Client: The target is an anti-sigma factor antagonist from Streptosporangiaceae.

Target sequence: MAELHISTEPITSDAGDGGSSGSLGVVTVRGTLDFITHEAASELFDKAFAQYGPHLVMDLLGLDFLDSRATGLLVSCWKRALDEGGWLALVAVEKGAARALWITGLASHVPVFPTVEAALAAAPPRAPQ

Starting minibinder: NDDDDSASSRTRRPMMSLYSSTMDRYREAVEKLNASGGDDEEIKYIISQPAGLLSSLRHIIQN

Computed backbone of the complex, before any changes:
């Protein structure tokens, strides 16, 4: 059976964050992301954007499977981040369930890091202005 | 030119660049299929990914 678990955690960038400034969300995706789970995933990604603004790190290390339709969903998220003046990065490794990112060439366009920590270190500053 | 919309215009070039890269990956996958004799399940998976993404990209780019 296809199972999908998505959770989102804020990253407090510093003490100046104050609880209402531009934050970054880490979206952790586990299980299967495919045409069966696609709609549920899309809704949860929309909520992450609404809650944390357009700065997201999507942690895909816990994925078991990713199909081409779901890869298109990730592209749509990336486009939304760019449209909203933000930043999106993926956390994945080439030999894993997210290998489609490399097979399609997406990993050469969206920033991809082997760990959440590396992605957070590369995230652009988010001014609370 | 018609890059009049501030939000949509920002993403057109990255999306077109991705489309081109995905097309290159599709061509590479077809070459591997031809070299393998056509029935390798992993190569079928490798072909299906850029093919499916190209379909999605056509839709995404139009918006």
């Amino acid at each position: 059976m296809a199972e999908l678990h998505i959770s989102t955690e804020p990253i407090t960038s510093d003490a100046g964050d104050g609880g209402s400034s531009g934050s970054l969300g880490v979206v952790t995706v586990r299980g299967t992301l495919d045409f069966i789970t696609h709609e549920a995933a899309s809704e949860l990604f929309d909520k992450a954007f609404a809650q944390y603004g357009p700065h997201l790190v999507m942690d895909l290390l816990g994925l078991d499977f990713l199909d081409s339709r779901a890869t298109g969903l990730l592209v749509s998220c990336w486009k939304r981040a760019l449209d909203e003046g933000g930043w999106l990065a993926l956390v994945a490794v080439e030999k894993g369930a997210a290998r489609a990112l490399w097979i399609t060439g997406l990993a050469s366009h969206v920033p991809v890091f082997p760990t959440v920590e590396a992605a957070l270190a590369a995230a652009p500053p988010r001014a609370p202005q | 030119n018609d890059d009049d919309d501030s939000a949509s215009s920002r993403t057109r070039r990255p999306m077109m660049s991705l489309y081109s890269s995905t097309m290159d990956r599709y061509r590479e996958a077809v070459e591997k299929l031809n070299a393998s004799g056509g029935d390798d399940e992993e190569i079928k998976y490798i072909i299906s990914q850029p093919a499916g993404l190209l379909s999605s990209l056509r839709h995404i780019i139009q918006n």

Consultant: All structures and binding outcomes here are computed predictions, and none comes from an assay.

Client: What happens with Ser21Asp and Ile46Gln in the binder?

Consultant: Predicted affinity increases, making this the running best. In helix 1, Asp21 keeps serine's hydrogen bond to the target's His109, and its carboxylate may suit that partner better. In helix 2, Gln46 touches the target's Ile103 as isoleucine did. The binder's Pro50 and Ile60 gain contacts with Ile103 and Ser76, respectively. Neither mutation can take sole credit.

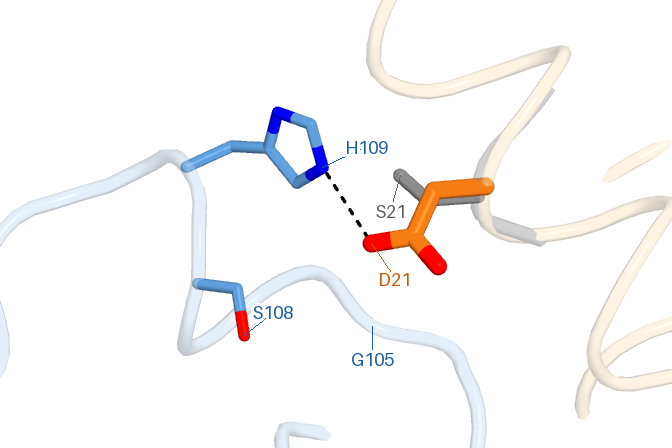
Ser21Asp near the target's His109, with the old side chain gray, the new one orange and target residues blue. Each close-up shows one of several predicted models, with close polar atoms joined by dashes; only those that persist from model to model count as bonds in the text.

Client: Building on that, what about Leu18Ser with Glu42Asp?

Consultant: The pair is predicted to weaken binding greatly, and no reliable pose emerges. Leu18, in helix 1, lies against the target's Val75, Trp78, Leu106 and His109, a largely hydrophobic patch that serine probably cannot fill. The shorter Asp42 may also strain helix 2's salt bridge to the target's Arg99.

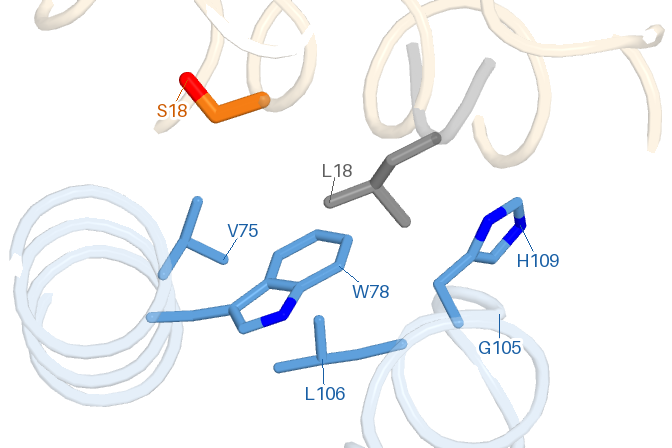
Leu18Ser overlaid on the earlier pose, beside the target's Val75, Trp78 and Leu106.

Client: And Pro14Leu with Leu18Asp?

Consultant: This is expected to be a far weaker binder, with uncertain placement. Leucine could plausibly replace Pro14 against the target's Trp78 and Leu82, so I suspect the cost of pushing Asp18's charge into the hydrophobic patch.

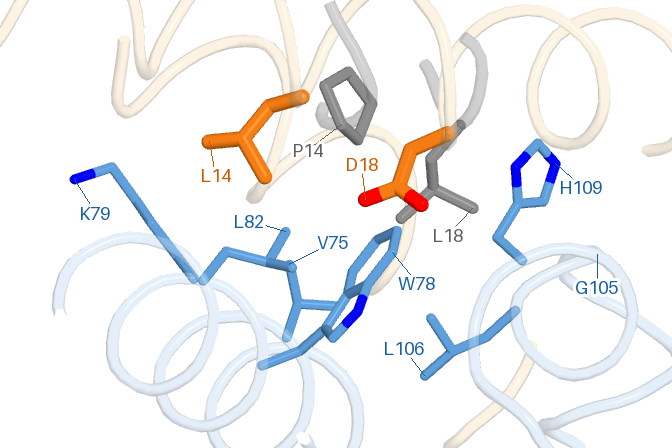
Pro14Leu and Leu18Asp overlaid on the earlier pose, near the target's Trp78, Leu82 and Leu106.

Client: How do Arg25Gly and Glu42Arg fare?

Consultant: Predicted affinity decreases sharply. Arg25, in helix 1, hydrogen-bonds to the backbone of the target's Trp102 and rests on Thr104 and Gly105; glycine loses all that. Arg42 gives up the salt bridge, and its charge may repel the target's Arg99. The binder's Asp21 also stops packing against His109.

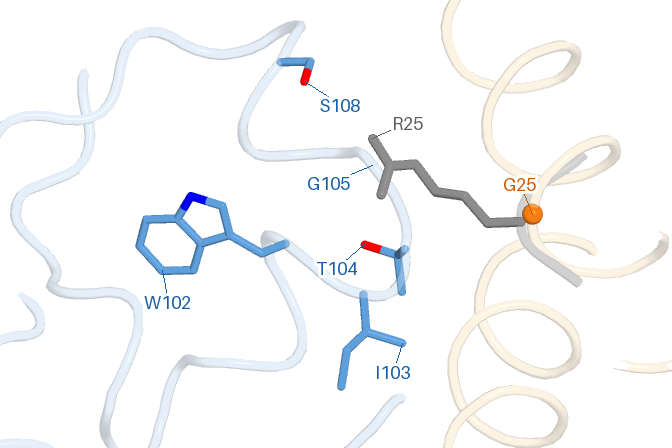
Arg25Gly beside the target's Trp102, Thr104 and Gly105.

Client: What about Thr11Arg with Leu18Phe?

Consultant: The combination is computed to be highly unfavorable, leaving no dependable pose. Thr11, in helix 1, nestles against the target's Lys79, Leu82 and Asp83, hydrogen-bonding to the last. Arginine may be too long there, or phenylalanine too bulky for Leu18's place.

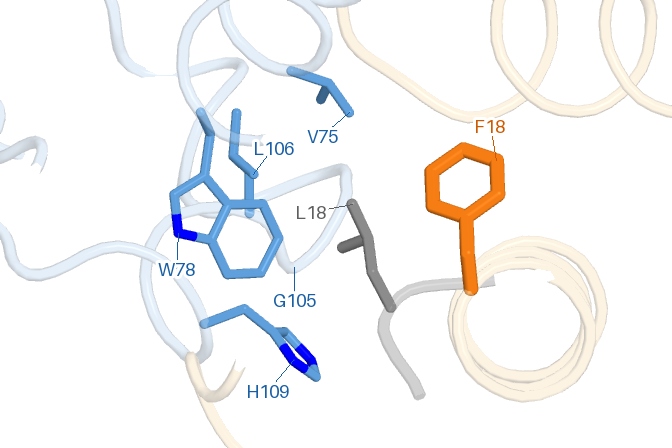
Leu18Phe overlaid on the earlier pose, near the target's Val75, Trp78 and Leu106.

Client: Suppose we make Arg10Asn and Pro14Asp.

Consultant: Predicted affinity is essentially unchanged, so the running best stays. Arg10 only grazes the target's Leu82 and Asp83, and asparagine loses even that. Asp14 keeps proline's contacts with Trp78 and Leu82, suggesting that this position tolerates charge.

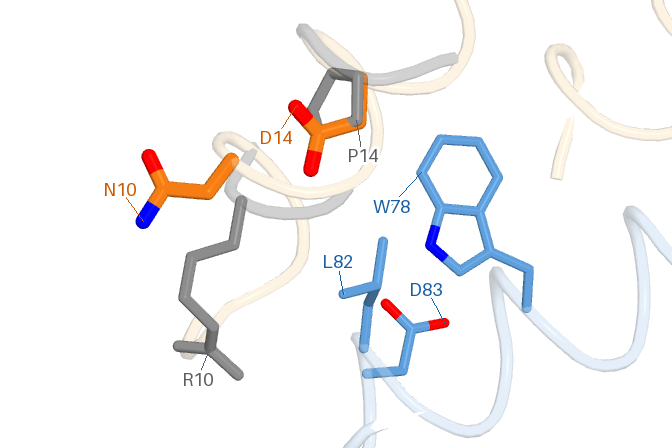
Arg10Asn and Pro14Asp by the target's Trp78, Leu82 and Asp83.

Client: What do Ser17Tyr and Tyr45Asp do?

Consultant: They are predicted to weaken binding severely, and the binder has no convincing placement. Tyr45, in helix 2, covers the target's Arg99 and Ile103, which a small, charged aspartate probably cannot do. Ser17 merely brushes the target's His109, but a tyrosine there could crowd it.

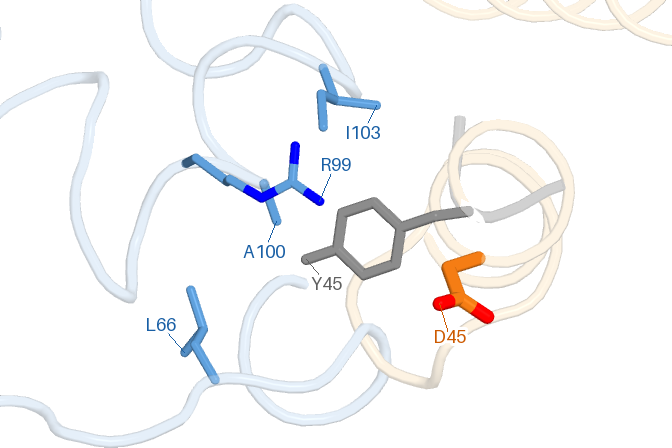
Tyr45Asp overlaid on the earlier pose, near the target's Arg99 and Ile103.

Client: And Arg25Gln together with Leu53Asn?

Consultant: Predicted affinity decreases steeply, with no trustworthy pose. Leu53, in helix 2, sits on the target's Thr71 and Thr104, and polar asparagine is probably a poor partner for their methyl groups. Glutamine may also fall short of Arg25's backbone hydrogen bond.

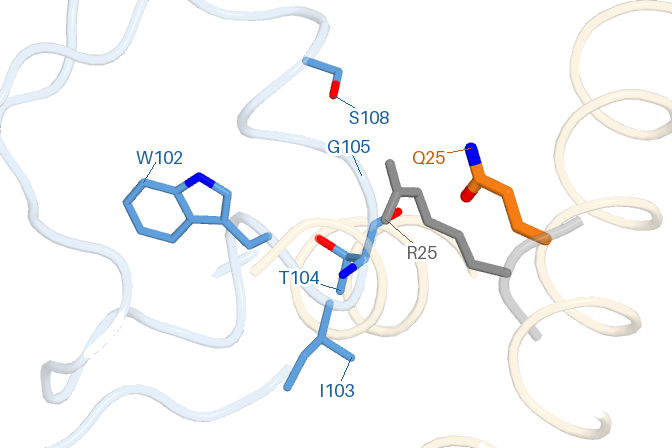
Arg25Gln overlaid on the earlier pose, beside the target's Trp102, Thr104 and Gly105.

Client: How about Thr11Asn and Tyr45Gln?

Consultant: This candidate is expected to be a weaker binder. Asn11 keeps the hydrogen bond to the target's Asp83 and adds one to Leu82's backbone, but no longer packs against Lys79 or Asp83. Gln45 only skims Arg99 and Ile103. The lost packing seems to outweigh the extra bond.

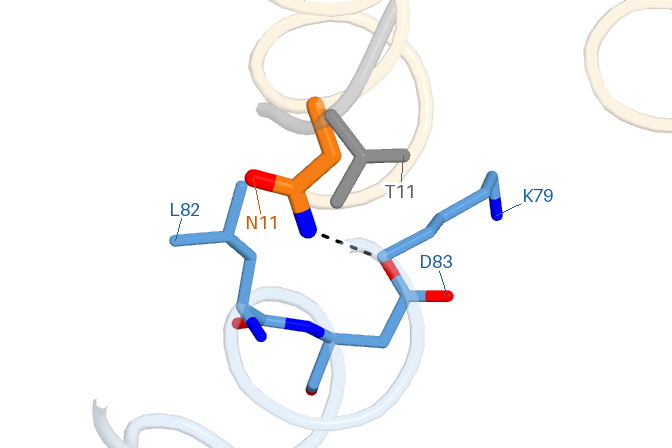
Thr11Asn beside the target's Lys79, Leu82 and Asp83.

Client: What comes of Ala7Val with Tyr45Trp?

Consultant: The pair is computed to be about neutral and is not kept. Val7 touches the target's Asp83 as alanine did. Trp45 preserves the Arg99 and Ile103 contacts and reaches Ala100, while the binder's Pro50 loses Ile103. Either aromatic ring appears to serve at position 45.

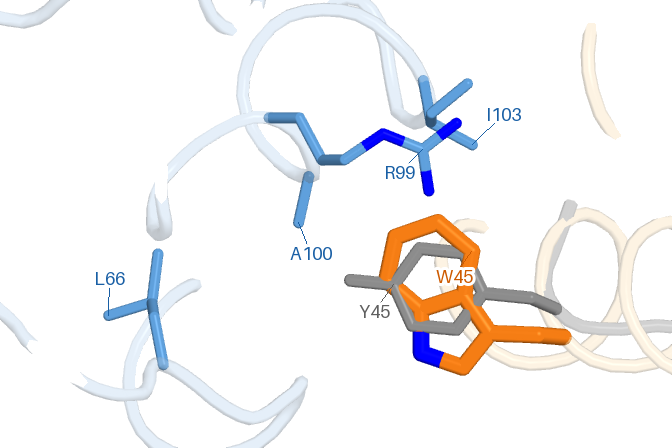
Tyr45Trp near the target's Arg99, Ala100 and Ile103.

Client: And Thr22Gln with Arg25Ala?

Consultant: These are computed to be very unfavorable, and the pose becomes unreliable. Thr22 and Arg25 hydrogen-bond to the target's backbone at Thr104 and Trp102, respectively. Alanine's side chain cannot make such a bond, and glutamine may overshoot, so both anchors could be lost.

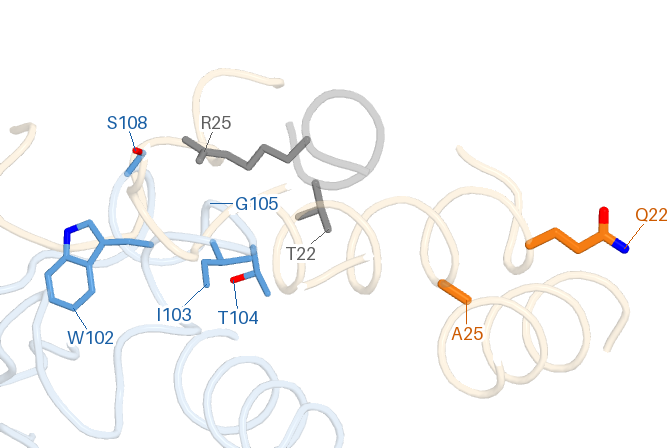
Thr22Gln and Arg25Ala overlaid on the earlier pose, near the target's Trp102 and Thr104.

Client: What about Asp21Ser with Pro50Ala?

Consultant: Predicted affinity hardly moves, and the running best stands. Ser21 retains the hydrogen bond to the target's His109 but not the packing. In helix 2, Pro50 contacts the target's Ile103 and Thr104, whereas alanine just brushes Thr104. New contacts may compensate: the binder's Ser17 bonds to His109, and Thr22 settles against Thr104.

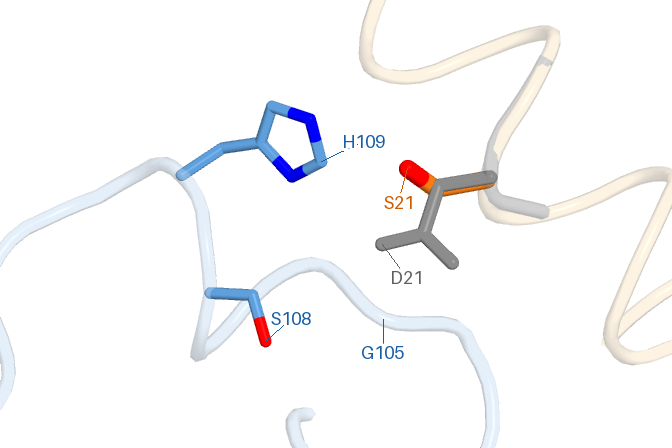
Asp21Ser beside the target's Ser108 and His109.

Client: How do Pro14Arg and Pro50Met fare?

Consultant: They are predicted to strengthen binding, and this becomes the running best. The contacts don't explain why: Arg14 still meets the target's Trp78 and Leu82, Met50 still meets Ile103 and Thr104, and the binder's Leu18 loses Trp78. Longer side chains may cover those surfaces better, or replacing prolines may steady the helices.

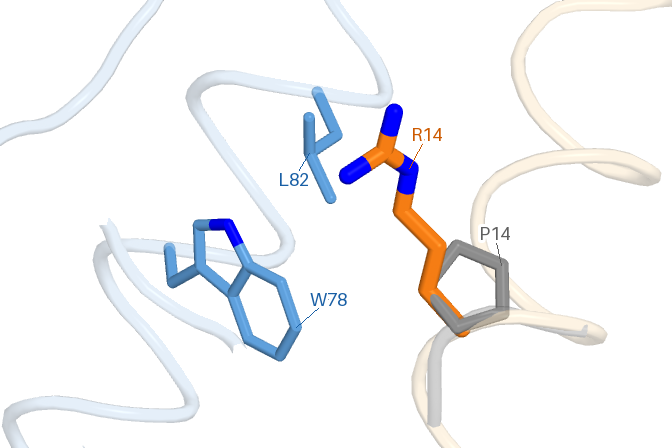
Pro14Arg beside the target's Trp78 and Leu82.

Client: From there, what about Thr11Ile and Ser17Asp?

Consultant: This is expected to bind about equally well and is not adopted. Ile11 still packs against the target's Leu82 and Asp83, but loses Lys79 and the hydrogen bond, so that bond looks dispensable. Asp17, like serine, hardly reaches the target's His109.

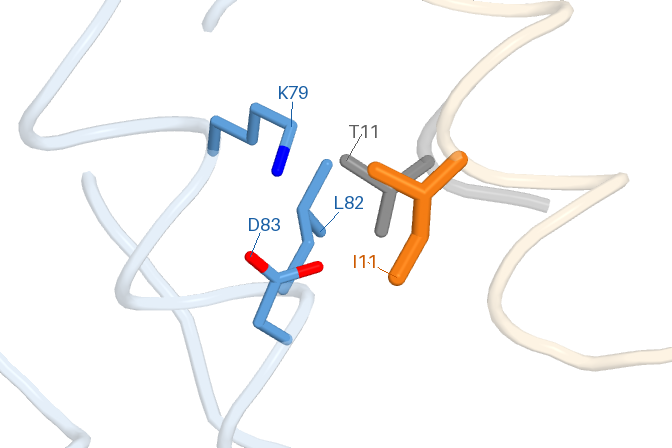
Thr11Ile by the target's Lys79, Leu82 and Asp83.

Client: And Met15Phe with Leu18Ile?

Consultant: Predicted affinity decreases. Phe15 adds the target's Val75 to methionine's contacts with Trp78 and Lys79, while Ile18 trades Val75 for Trp78. The binder's Thr11 loses its hold on Leu82 and Asp83, so the new shapes may shift helix 1 despite staying hydrophobic.

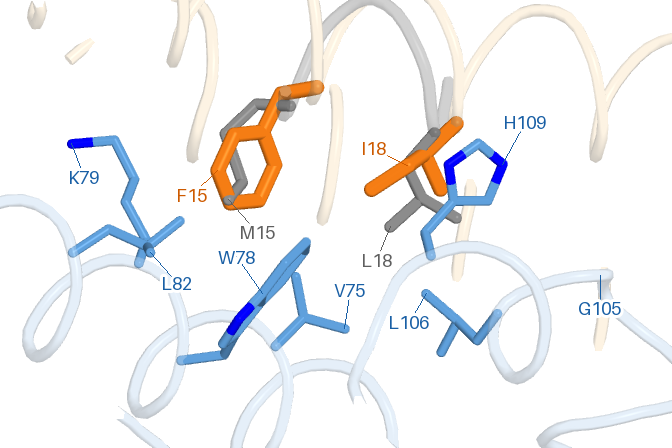
Met15Phe and Leu18Ile near the target's Val75, Trp78, Lys79 and Leu106.

Client: What do Ser17Asp and Ser56Glu do?

Consultant: They are computed to make little difference and are not kept. Asp17 again only grazes the target's His109. In helix 2, Ser56 scarcely meets the target's Ser68 and Gly72, whereas glutamate contacts Gly72 and forms a salt bridge with Arg69. Exposure to water may make that bridge worth little.

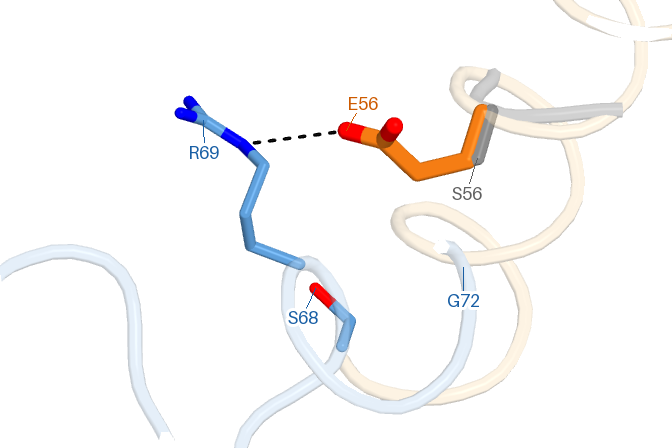
Ser56Glu near the target's Ser68, Arg69 and Gly72.

Client: How about Thr11Asn with Arg25Gln?

Consultant: This pair is predicted to weaken binding. Asn11 again gains a bond to the backbone of the target's Leu82 while losing packing on Lys79 and Asp83. Gln25 loses arginine's bond to Trp102 and only skims the stretch from there to Gly105, probably for lack of reach.

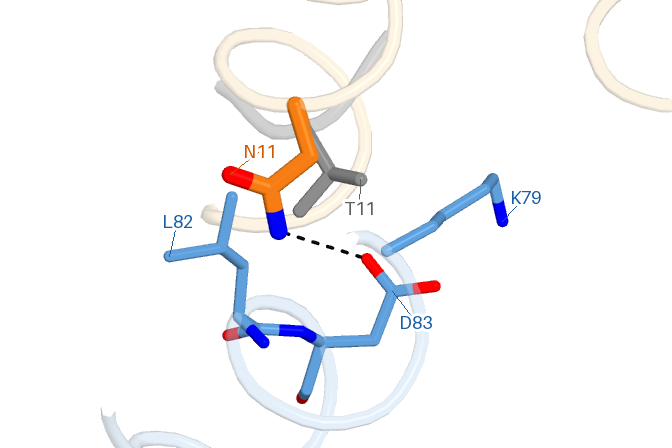
Thr11Asn alongside the target's Lys79, Leu82 and Asp83.

Client: Which design is best overall?

Consultant: The one carrying Pro14Arg, Ser21Asp, Ile46Gln and Pro50Met. It is expected to be a stronger binder than the starting design, and its interface is modelled with confidence.

Final sequence: NDDDDSASSRTRRRMMSLYSDTMDRYREAVEKLNASGGDDEEIKYQISQMAGLLSSLRHIIQN

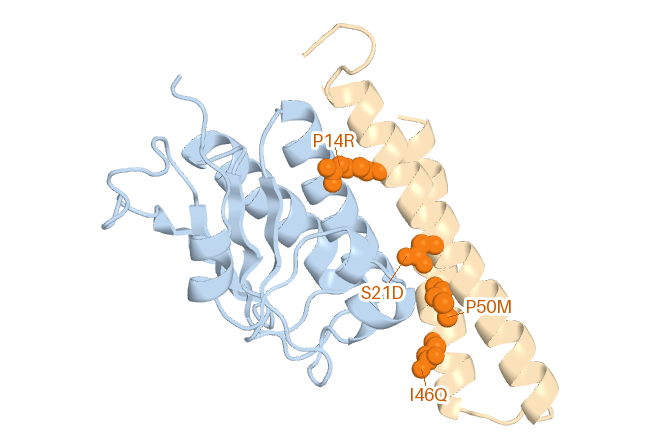
The final complex, with the target pale blue, the binder pale orange and side chains that differ from the start as orange spheres.

Client: What does this target want from a binder?

Consultant: The predictions favor two helices covering its largely nonpolar surface, though paired mutations leave each residue's role an inference. On helix 1, they favor Leu18 against the target's Val75, Leu106 and His109, and Met15 against Trp78 and Lys79. Position 11 suits a compact, branched residue near the target's Asp83, position 21 a hydrogen-bonding partner for His109, and Thr22 and Arg25 bond to the backbone at Thr104 and Trp102.

On helix 2, they favor an acidic Glu42 facing the target's Arg99, an aromatic residue at 45 over Arg99 and Ile103, and hydrophobic Met50 and Leu53 around Thr104. Arg14 and Gln46 belong to the best combination, while binder positions 7, 10, 14 and 56 look tolerant.

The predictions argue against polar or reshaped side chains at 18, shortening Arg25, a positive charge at 42, polar replacements for Tyr45 or Leu53, and giving up close packing for an extra hydrogen bond.